The site on this DUF3850 domain-containing protein from Lactococcus poses a problem of mixed chemistry. Nonpolar side chains from strand, helix and loop lie among acidic groups and exposed backbone, so a binder has to cover greasy surface without leaving polar atoms stranded from water.

The target sequence is: MKIFEKKLDVQFFEDVESGKKNFEVRINDCDYQVGDIIELKAYGKCCNYCDGKSYKKYYSGNCSGWMNCSESEAETIRAKIVSIMNAELYNCDEVRDDVLVMFGSYDLRDVKKVLSDYFKVDRLPKDYVVLEIEVIDK

The starting design, a 69-residue minibinder with three helices, is: SRLERVVRLIAKLERDAAALREEGRRTGEREPFRREAERLERVAELIRDFMLRHQRSGAALHFRKVEAE

Modelled complex:
């Protein structure tokens, strides 16, 4: 069992924390395995003040009170990886939107929306995976 | 059920692959039929591997039960 620390864009934090969004699209450069733990730290564009440059910072707080903070102080979600869908499978026309939604806790159409809106692509890029996650400390 | 649909999809892919391989033997143009059959067999393999590795709430055991039927 491995534990991975990753950044989670603050716009998704509440939906992931509540379980409303129970998947993560990520490059698999660290050999994720089912049963591993992912720690997702709130991170995103500076909310109040920037030094004139566009960069991102960690966040702590809650709904209307997100504030920049250090990495160690960031709001954190701990989740278990319960399934891993690779790009080869996701991109198969025979399975998209129909088959794998049936047994995962996430909708492949929601994955498609994230790919389109956030990643600006129609297909899962090579070496990317969809991680199905289950929040531990909800 | 959705699980039964997954099992039927796997079976269909495997049947379609077998039919393609047979058609390649019948016609003598084995390479195009073999390539498509191998693609379908790979898709079925990917689906089965995913279902067997899913850790949520005994889903792998449930999949094995339905597939055995």

All structures and effects on binding described here are computed predictions, with no laboratory measurement behind them. Each round applies several changes to the template, the best design so far, and is judged against it. Residues belong to the binder unless marked as the target's.

## Round 1: L46R, R56Y, F63L

L46 in helix 2 rests against target E88 and L89, loop residue R56 bonds with target S105 and E132, and F63 in helix 3 has no steady contact. The calculation strongly disfavors the changes and finds no reliable pose. Putting a charge beside a target leucine while removing a salt bridge is a plausible cause.

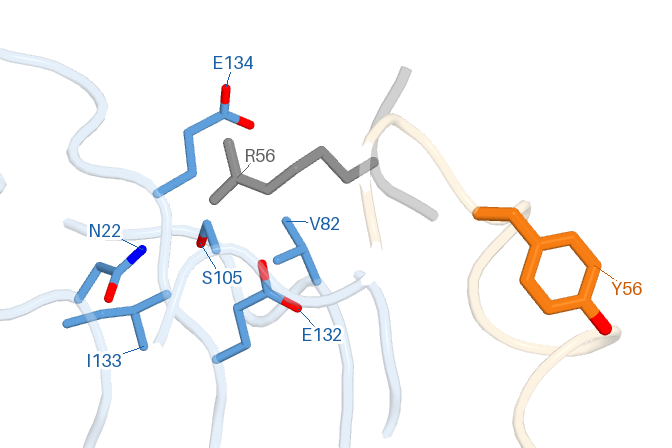
R56Y is overlaid on the earlier pose, with the old side chain gray, the new one orange, and target residues including V82, S105 and E132 blue. Dashes in these pictures mark polar contacts in a single prediction; the discussion ignores those that don't recur across predictions.

## Round 2: R2I, L3F, R39E

In helix 1, R2 touches target M102 and L3 touches target F103, while R39 in helix 2 pairs with target E94. This set is predicted to be highly deleterious, leaving the binder's placement uncertain. Reversing the charge at 39 probably turns attraction into repulsion, though the other changes may contribute.

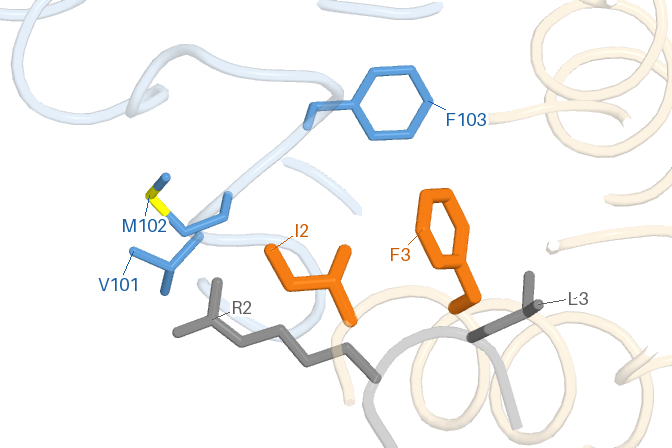
R2I and L3F appear beside target V101, M102 and F103.

## Round 3: R5M, F50Q, Q55L

F50 in helix 2 lies among target S83, I84, M85, L89 and L100. Loop residue Q55 meets target V34 and V82, and R5 in helix 1 has no regular partner. The variant badly underperforms in silico, with no dependable binding geometry. A polar amide is likely a poor substitute for a ring in such nonpolar surroundings.

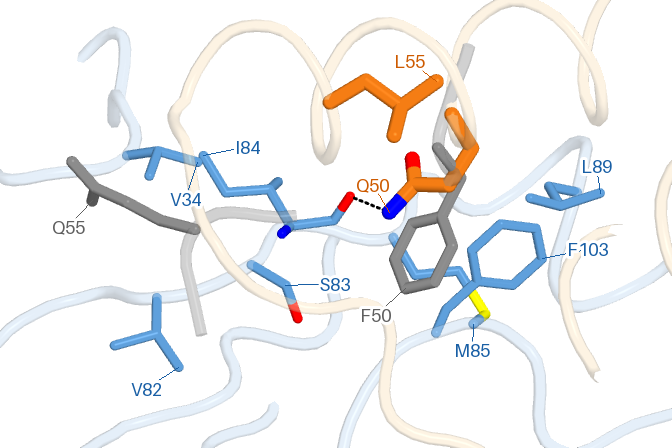
F50Q and Q55L are shown with target V34, V82, M85, L89 and F103.

## Round 4: R5D, R39A, L46R

R5 makes no lasting contact, R39 forms the salt bridge to target E94, and L46 covers target E88 and L89. Together the changes are predicted to destabilize the complex greatly, and no clear pose emerges. L46R is again a suspect, but so are the lost bridge and the extra acid brought toward an acidic site.

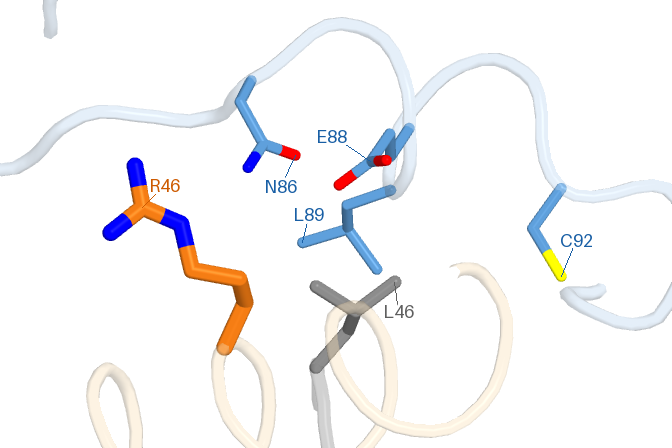
L46R is drawn with target N86, E88, L89 and C92.

## Round 5: R2F, L46M, F50W

These changes replace R2 beside target M102, L46 over target E88 and L89, and F50 in the nonpolar cluster around target M85. The calculation disfavors the combination.

In a shifted pose, F2 reaches target F103 and G104, M46 keeps the leucine's partners, and W50 hydrogen-bonds to the backbone of target I84. Packing lost at R42, M51 and Q55 may outweigh these gains.

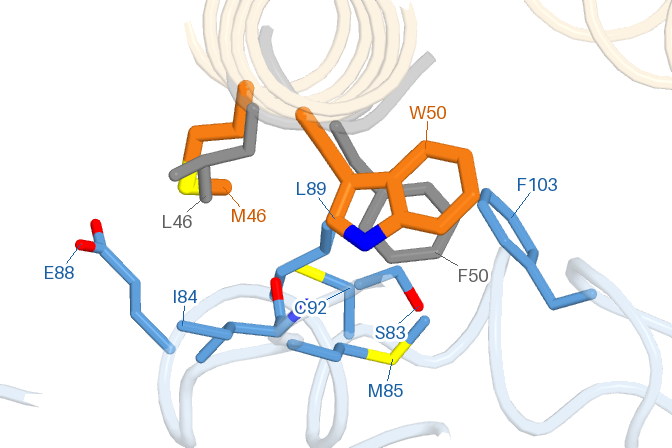
F50W and L46M are seen with target I84, M85, E88, L89 and F103.

## Round 6: E4R, F50W, H54R

E4 in helix 1 has no steady partner, F50 occupies the nonpolar cluster, and loop residue H54 touches target S83 and hydrogen-bonds to target E132. The changes are predicted to stabilize the complex, and all three enter the template.

The pose moves, with W50 hydrogen-bonding to target S83 and contacting target M85, L89, F103 and G104. R54 forms a salt bridge with target E132. An indole offers both a broad face and a hydrogen-bond donor, which may suit this mixed surface. However, round 5 shares F50W and the same packing losses, so the accompanying changes appear to decide the difference.

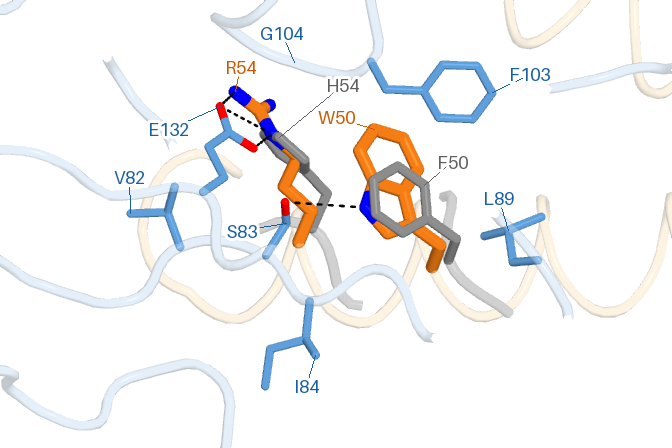
F50W and H54R are shown among target S83, L89, F103, G104 and E132.

## Round 7: L3I, R54Y, E67L

In this template neither L3 nor helix 3's E67 touches the target consistently, while R54 lies against target S83 and pairs with target E132. The variant outperforms the template in silico and takes its place, carrying all three changes forward.

The binder shifts again. Y54 lies against target I84, and their backbones share a hydrogen bond. I3 and R2 engage target F103, with R2 bonding to its backbone, and R5 reaches target V99. A better seat for helix 1 and the loop may more than repay the lost salt bridge.

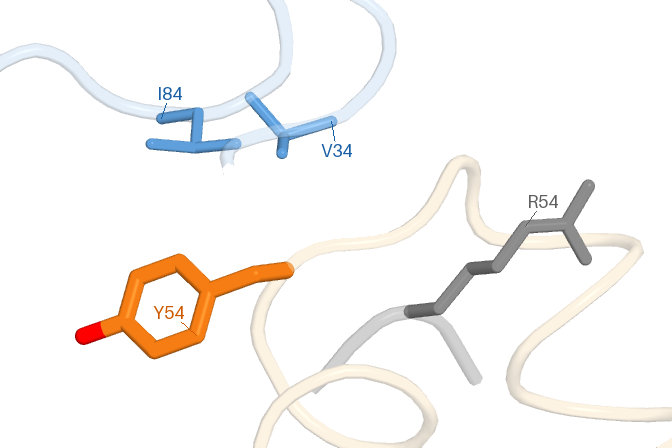
R54Y appears near target V34 and I84, with the old binder overlaid on the new pose.

## Round 8: R5I, R42K, Q55L

R5 now leans on target V99, R42 in helix 2 pairs with target E88, and Q55 touches target F103. The predicted effect is severely deleterious. I5 and K42 only graze the old partners, L55 has none, and the displaced binder loses the contacts of R2 and I3 with target F103. Weakening several peripheral contacts seems to unseat helix 1.

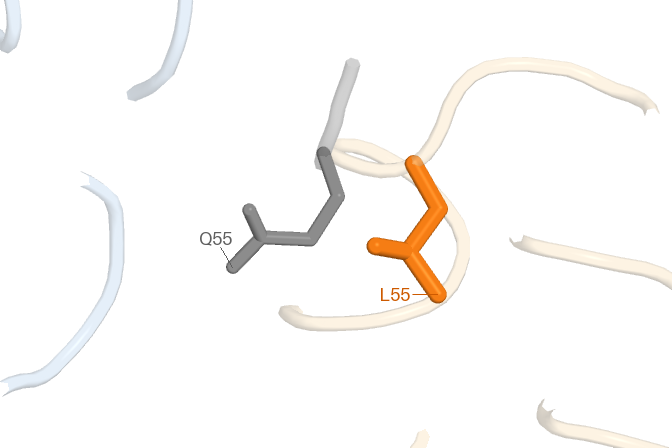
Q55L is shown with the old binder placed on the new pose and no target residue near enough to draw.

## Round 9: E41D, L46Q, Y54Q

E41 in helix 2 lacks a regular contact, L46 covers target E88 and L89, and Y54 holds target I84. The variant underperforms by a wide margin in silico.

In the altered pose, Q46 hydrogen-bonds to target N86 and E88, while Q54 merely brushes the surface and loses the backbone bond. New hydrogen bonds must replace bonds to water, so they may not compensate for lost packing.

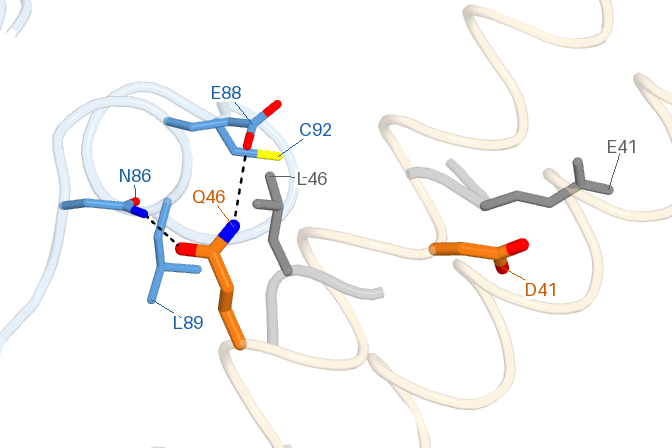
L46Q and E41D are drawn with target N86, E88, L89 and C92.

## Round 10: K12R, V43I, W50F

K12 in helix 1 has no steady contact, and V43 in helix 2 meets target C92 and E94. W50 bonds to the backbone of target I84 amid target M85, L89, L100 and F103. The changes are strongly disfavored by the calculation.

F50 still packs widely but cannot donate the indole's hydrogen bond, I43 keeps only target C92, and R2 and I3 slip off target F103. Either the smaller ring or the bulkier residue at 43 could drive the shift.

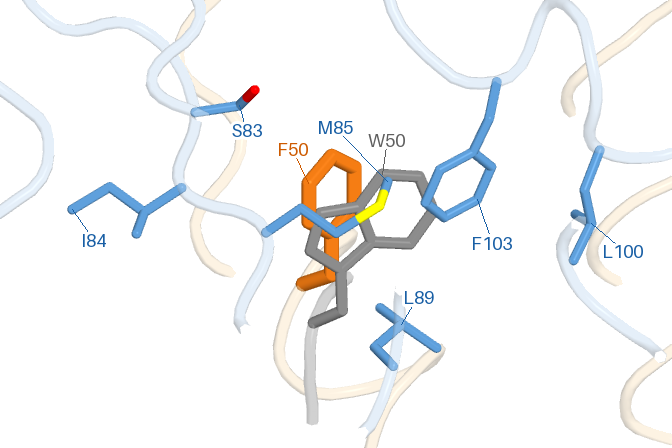
W50F is seen among target S83, I84, M85, L89, L100 and F103.

## Round 11: L9F, I47V, Q55H

L9 in helix 1 spans target V99 and L100, I47 in helix 2 also touches target L100, and Q55 meets target F103. A large destabilization of the complex is predicted. F9 contacts target E94 and V99, V47 makes only glancing contacts, and H55 moves to target V34, K80 and V82. Withdrawing two side chains from target L100 may be the main cost.

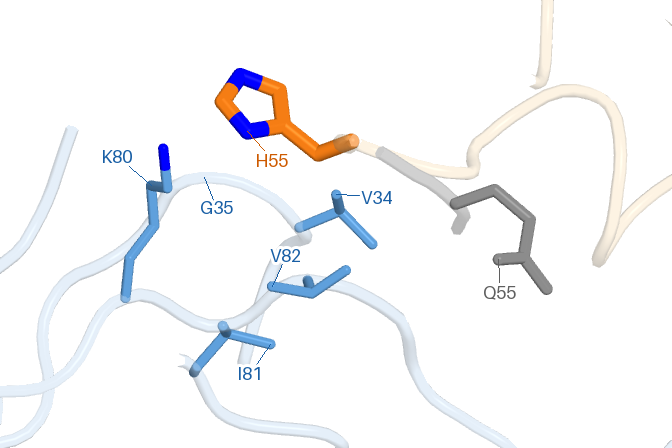
Q55H appears with target V34, K80 and V82, the old binder superposed on the new pose.

## Round 12: L46N, W50M, Q55Y

L46 and W50 share target L89, while W50 and Q55 share target F103. Replacing all three is predicted to be very deleterious, and the model cannot place the binder with confidence. A short polar residue at 46 and the loss of the ring at 50 probably strip away much of the central packing.

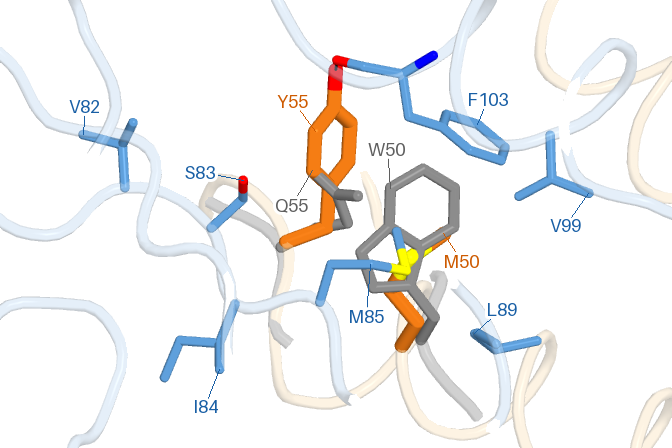
W50M and Q55Y are shown with target V82, I84, M85, L89 and F103.

## Round 13: R2L, I3Y, V6A

R2, I3 and V6 of helix 1 all gather around target F103. The calculation heavily disfavors their replacement. As the pose shifts, L2 touches target F103 and G104, but its side chain cannot hydrogen-bond, and Y3 and A6 have no stable partners. The fit around this target ring seems to depend on shape as well as greasiness.

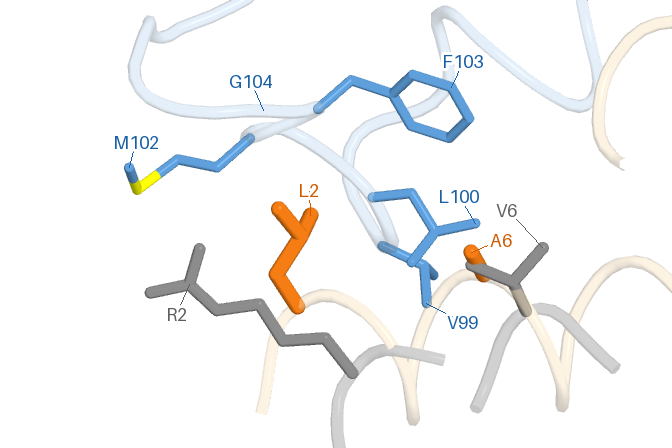
R2L and V6A are drawn beside target V99, L100, M102, F103 and G104.

## Round 14: R2I, R5A, R56M

R2 bonds to the backbone of target F103, and R5 lies on target V99. R56 makes a backbone hydrogen bond with target V82 and a salt bridge with target E132. The changes are predicted to destabilize the complex sharply.

I2 just skims target M102, and A5 and M56 disengage. Removing three arginines sacrifices specific bonds and probably some general attraction to the acidic target.

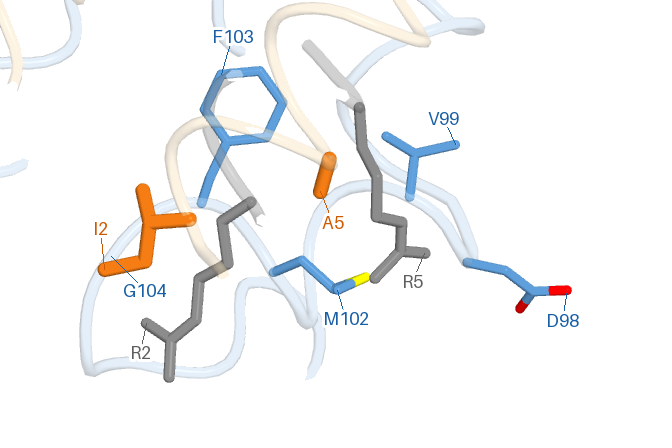
R2I and R5A appear with target D98, V99, M102 and F103.

## Round 15: R42Y, L46K, Q55H

R42 pairs with target E88, L46 rests on target E88 and L89, and Q55 contacts target F103. In silico the variant greatly underperforms, yielding no trustworthy pose. Lysine might seem a match for the nearby glutamate, but as with arginine, a charge is probably ill suited to covering target L89. The salt bridge from 42 is forfeited too.

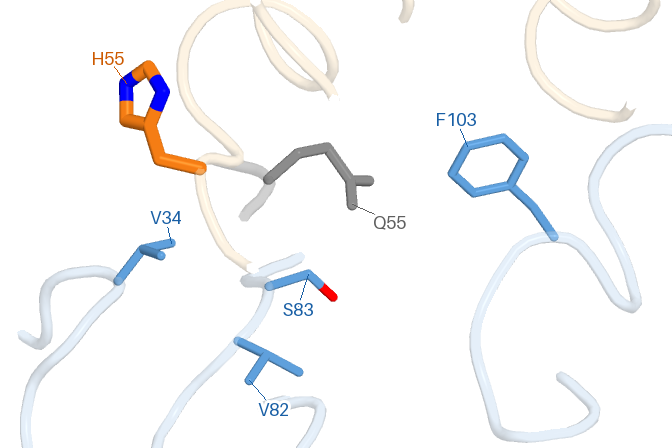
Q55H is overlaid on the earlier pose near target V34, V82, S83 and F103.

## Round 16: V43I, M51V, Q55N

V43 sits against target C92 and E94, while M51 in helix 2 and Q55 both touch target F103. This combination is predicted to be strongly deleterious.

V51 loses contact, N55 moves to target V34 and V82, and I43 again retains only target C92. The hydrogen bonds from R2 and Y54 also disappear, which suggests that packing around target F103 helps keep them aligned.

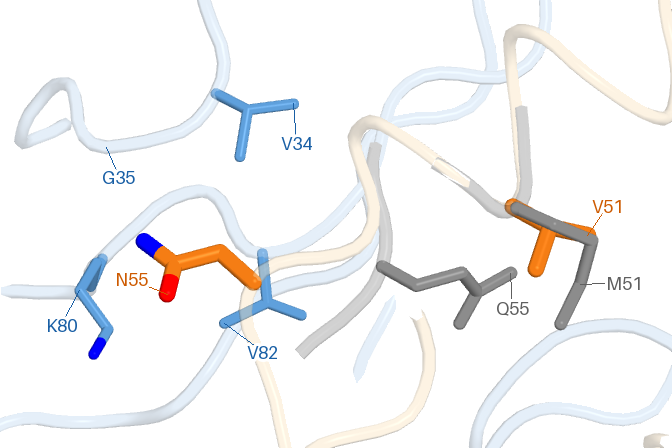
Q55N and M51V are shown with target V34, K80 and V82, the old binder laid over the new pose.

## Round 17: L13Y, R39G, Q55M

L13 in helix 1 hardly reaches target E94, R39 forms a salt bridge with it, and Q55 lies on target F103. The calculation disfavors the variant by a large margin.

Y13 stays marginal and M55 keeps target F103, but G39 touches nothing, and contacts from R2, R5 and L9 are lost. Glycine removes the bridge and may also loosen helix 2.

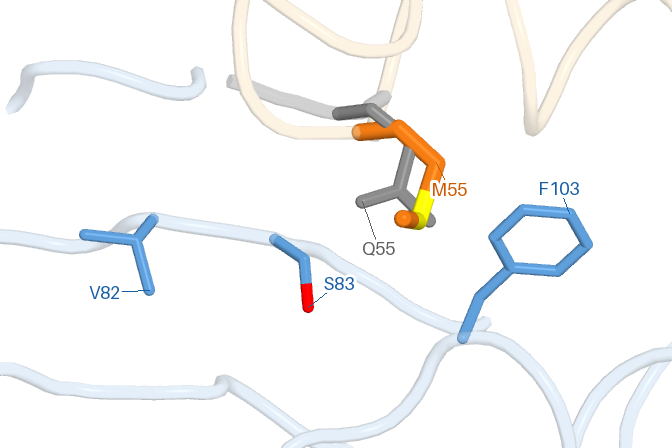
Q55M is seen beside target V82, S83 and F103.

## Round 18: R2K, I47V, Y54F

R2 bonds to the backbone of target F103, I47 touches target L100, and Y54 holds target I84. These conservative changes are predicted to be deleterious.

F54 preserves the tyrosine's contacts, while K2 redirects its hydrogen bond to the backbone of target M102 and V47 falls short of target L100. The contacts point to positions 2 and 47 as likelier causes than the missing hydroxyl.

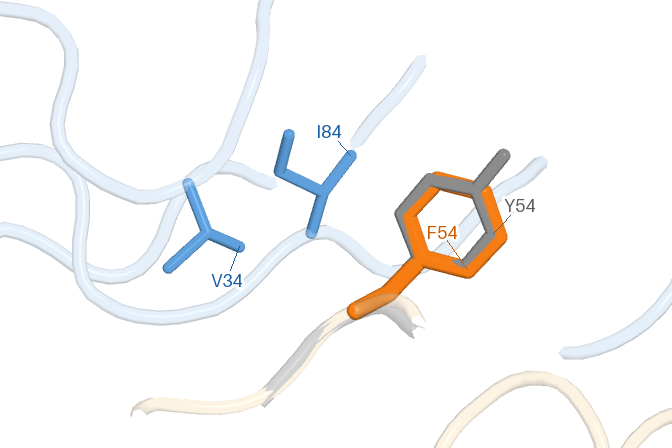
Y54F is drawn with target V34 and I84.

## The resulting design

The best design is the template from round 7, which far outperforms the start in silico and has a confidently predicted interface. It carries L3I, E4R, F50W, H54Y and E67L. No change is tested alone, and the contacts explain no benefit from R4 or L67.

Its sequence is: SRIRRVVRLIAKLERDAAALREEGRRTGEREPFRREAERLERVAELIRDWMLRYQRSGAALHFRKVLAE

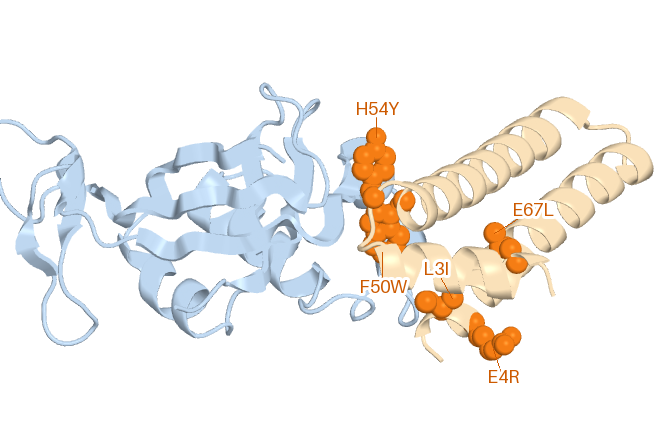
The whole complex has the target in pale blue, the binder in pale orange, and side chains that differ from the start as orange spheres.

## What the target wants

The predictions favor a nonpolar center on helix 2. That means leucine at 46 over target L89, tryptophan at 50 combining broad packing with a hydrogen bond, valine at 43 against target C92, and isoleucine at 47 reaching target L100. They also favor enclosing target F103 with R2, I3, V6, M51 and Q55, while R5 and L9 cover target V99.

Around this center, the favored arrangement has arginines at 39, 42 and 56 facing target E94, E88 and E132, respectively. In the loop, an aromatic residue at 54 packs against target I84, and the backbones of 54 and 56 bond to target I84 and V82.

Although the changes come in groups, the calculations argue against polar or charged residues at 46, a nonaromatic residue at 50, added bulk at 43, a shorter side chain at 47, and removal of the interface arginines. Variants that gain contacts elsewhere while loosening the hold on target F103 or L100 are generally disfavored.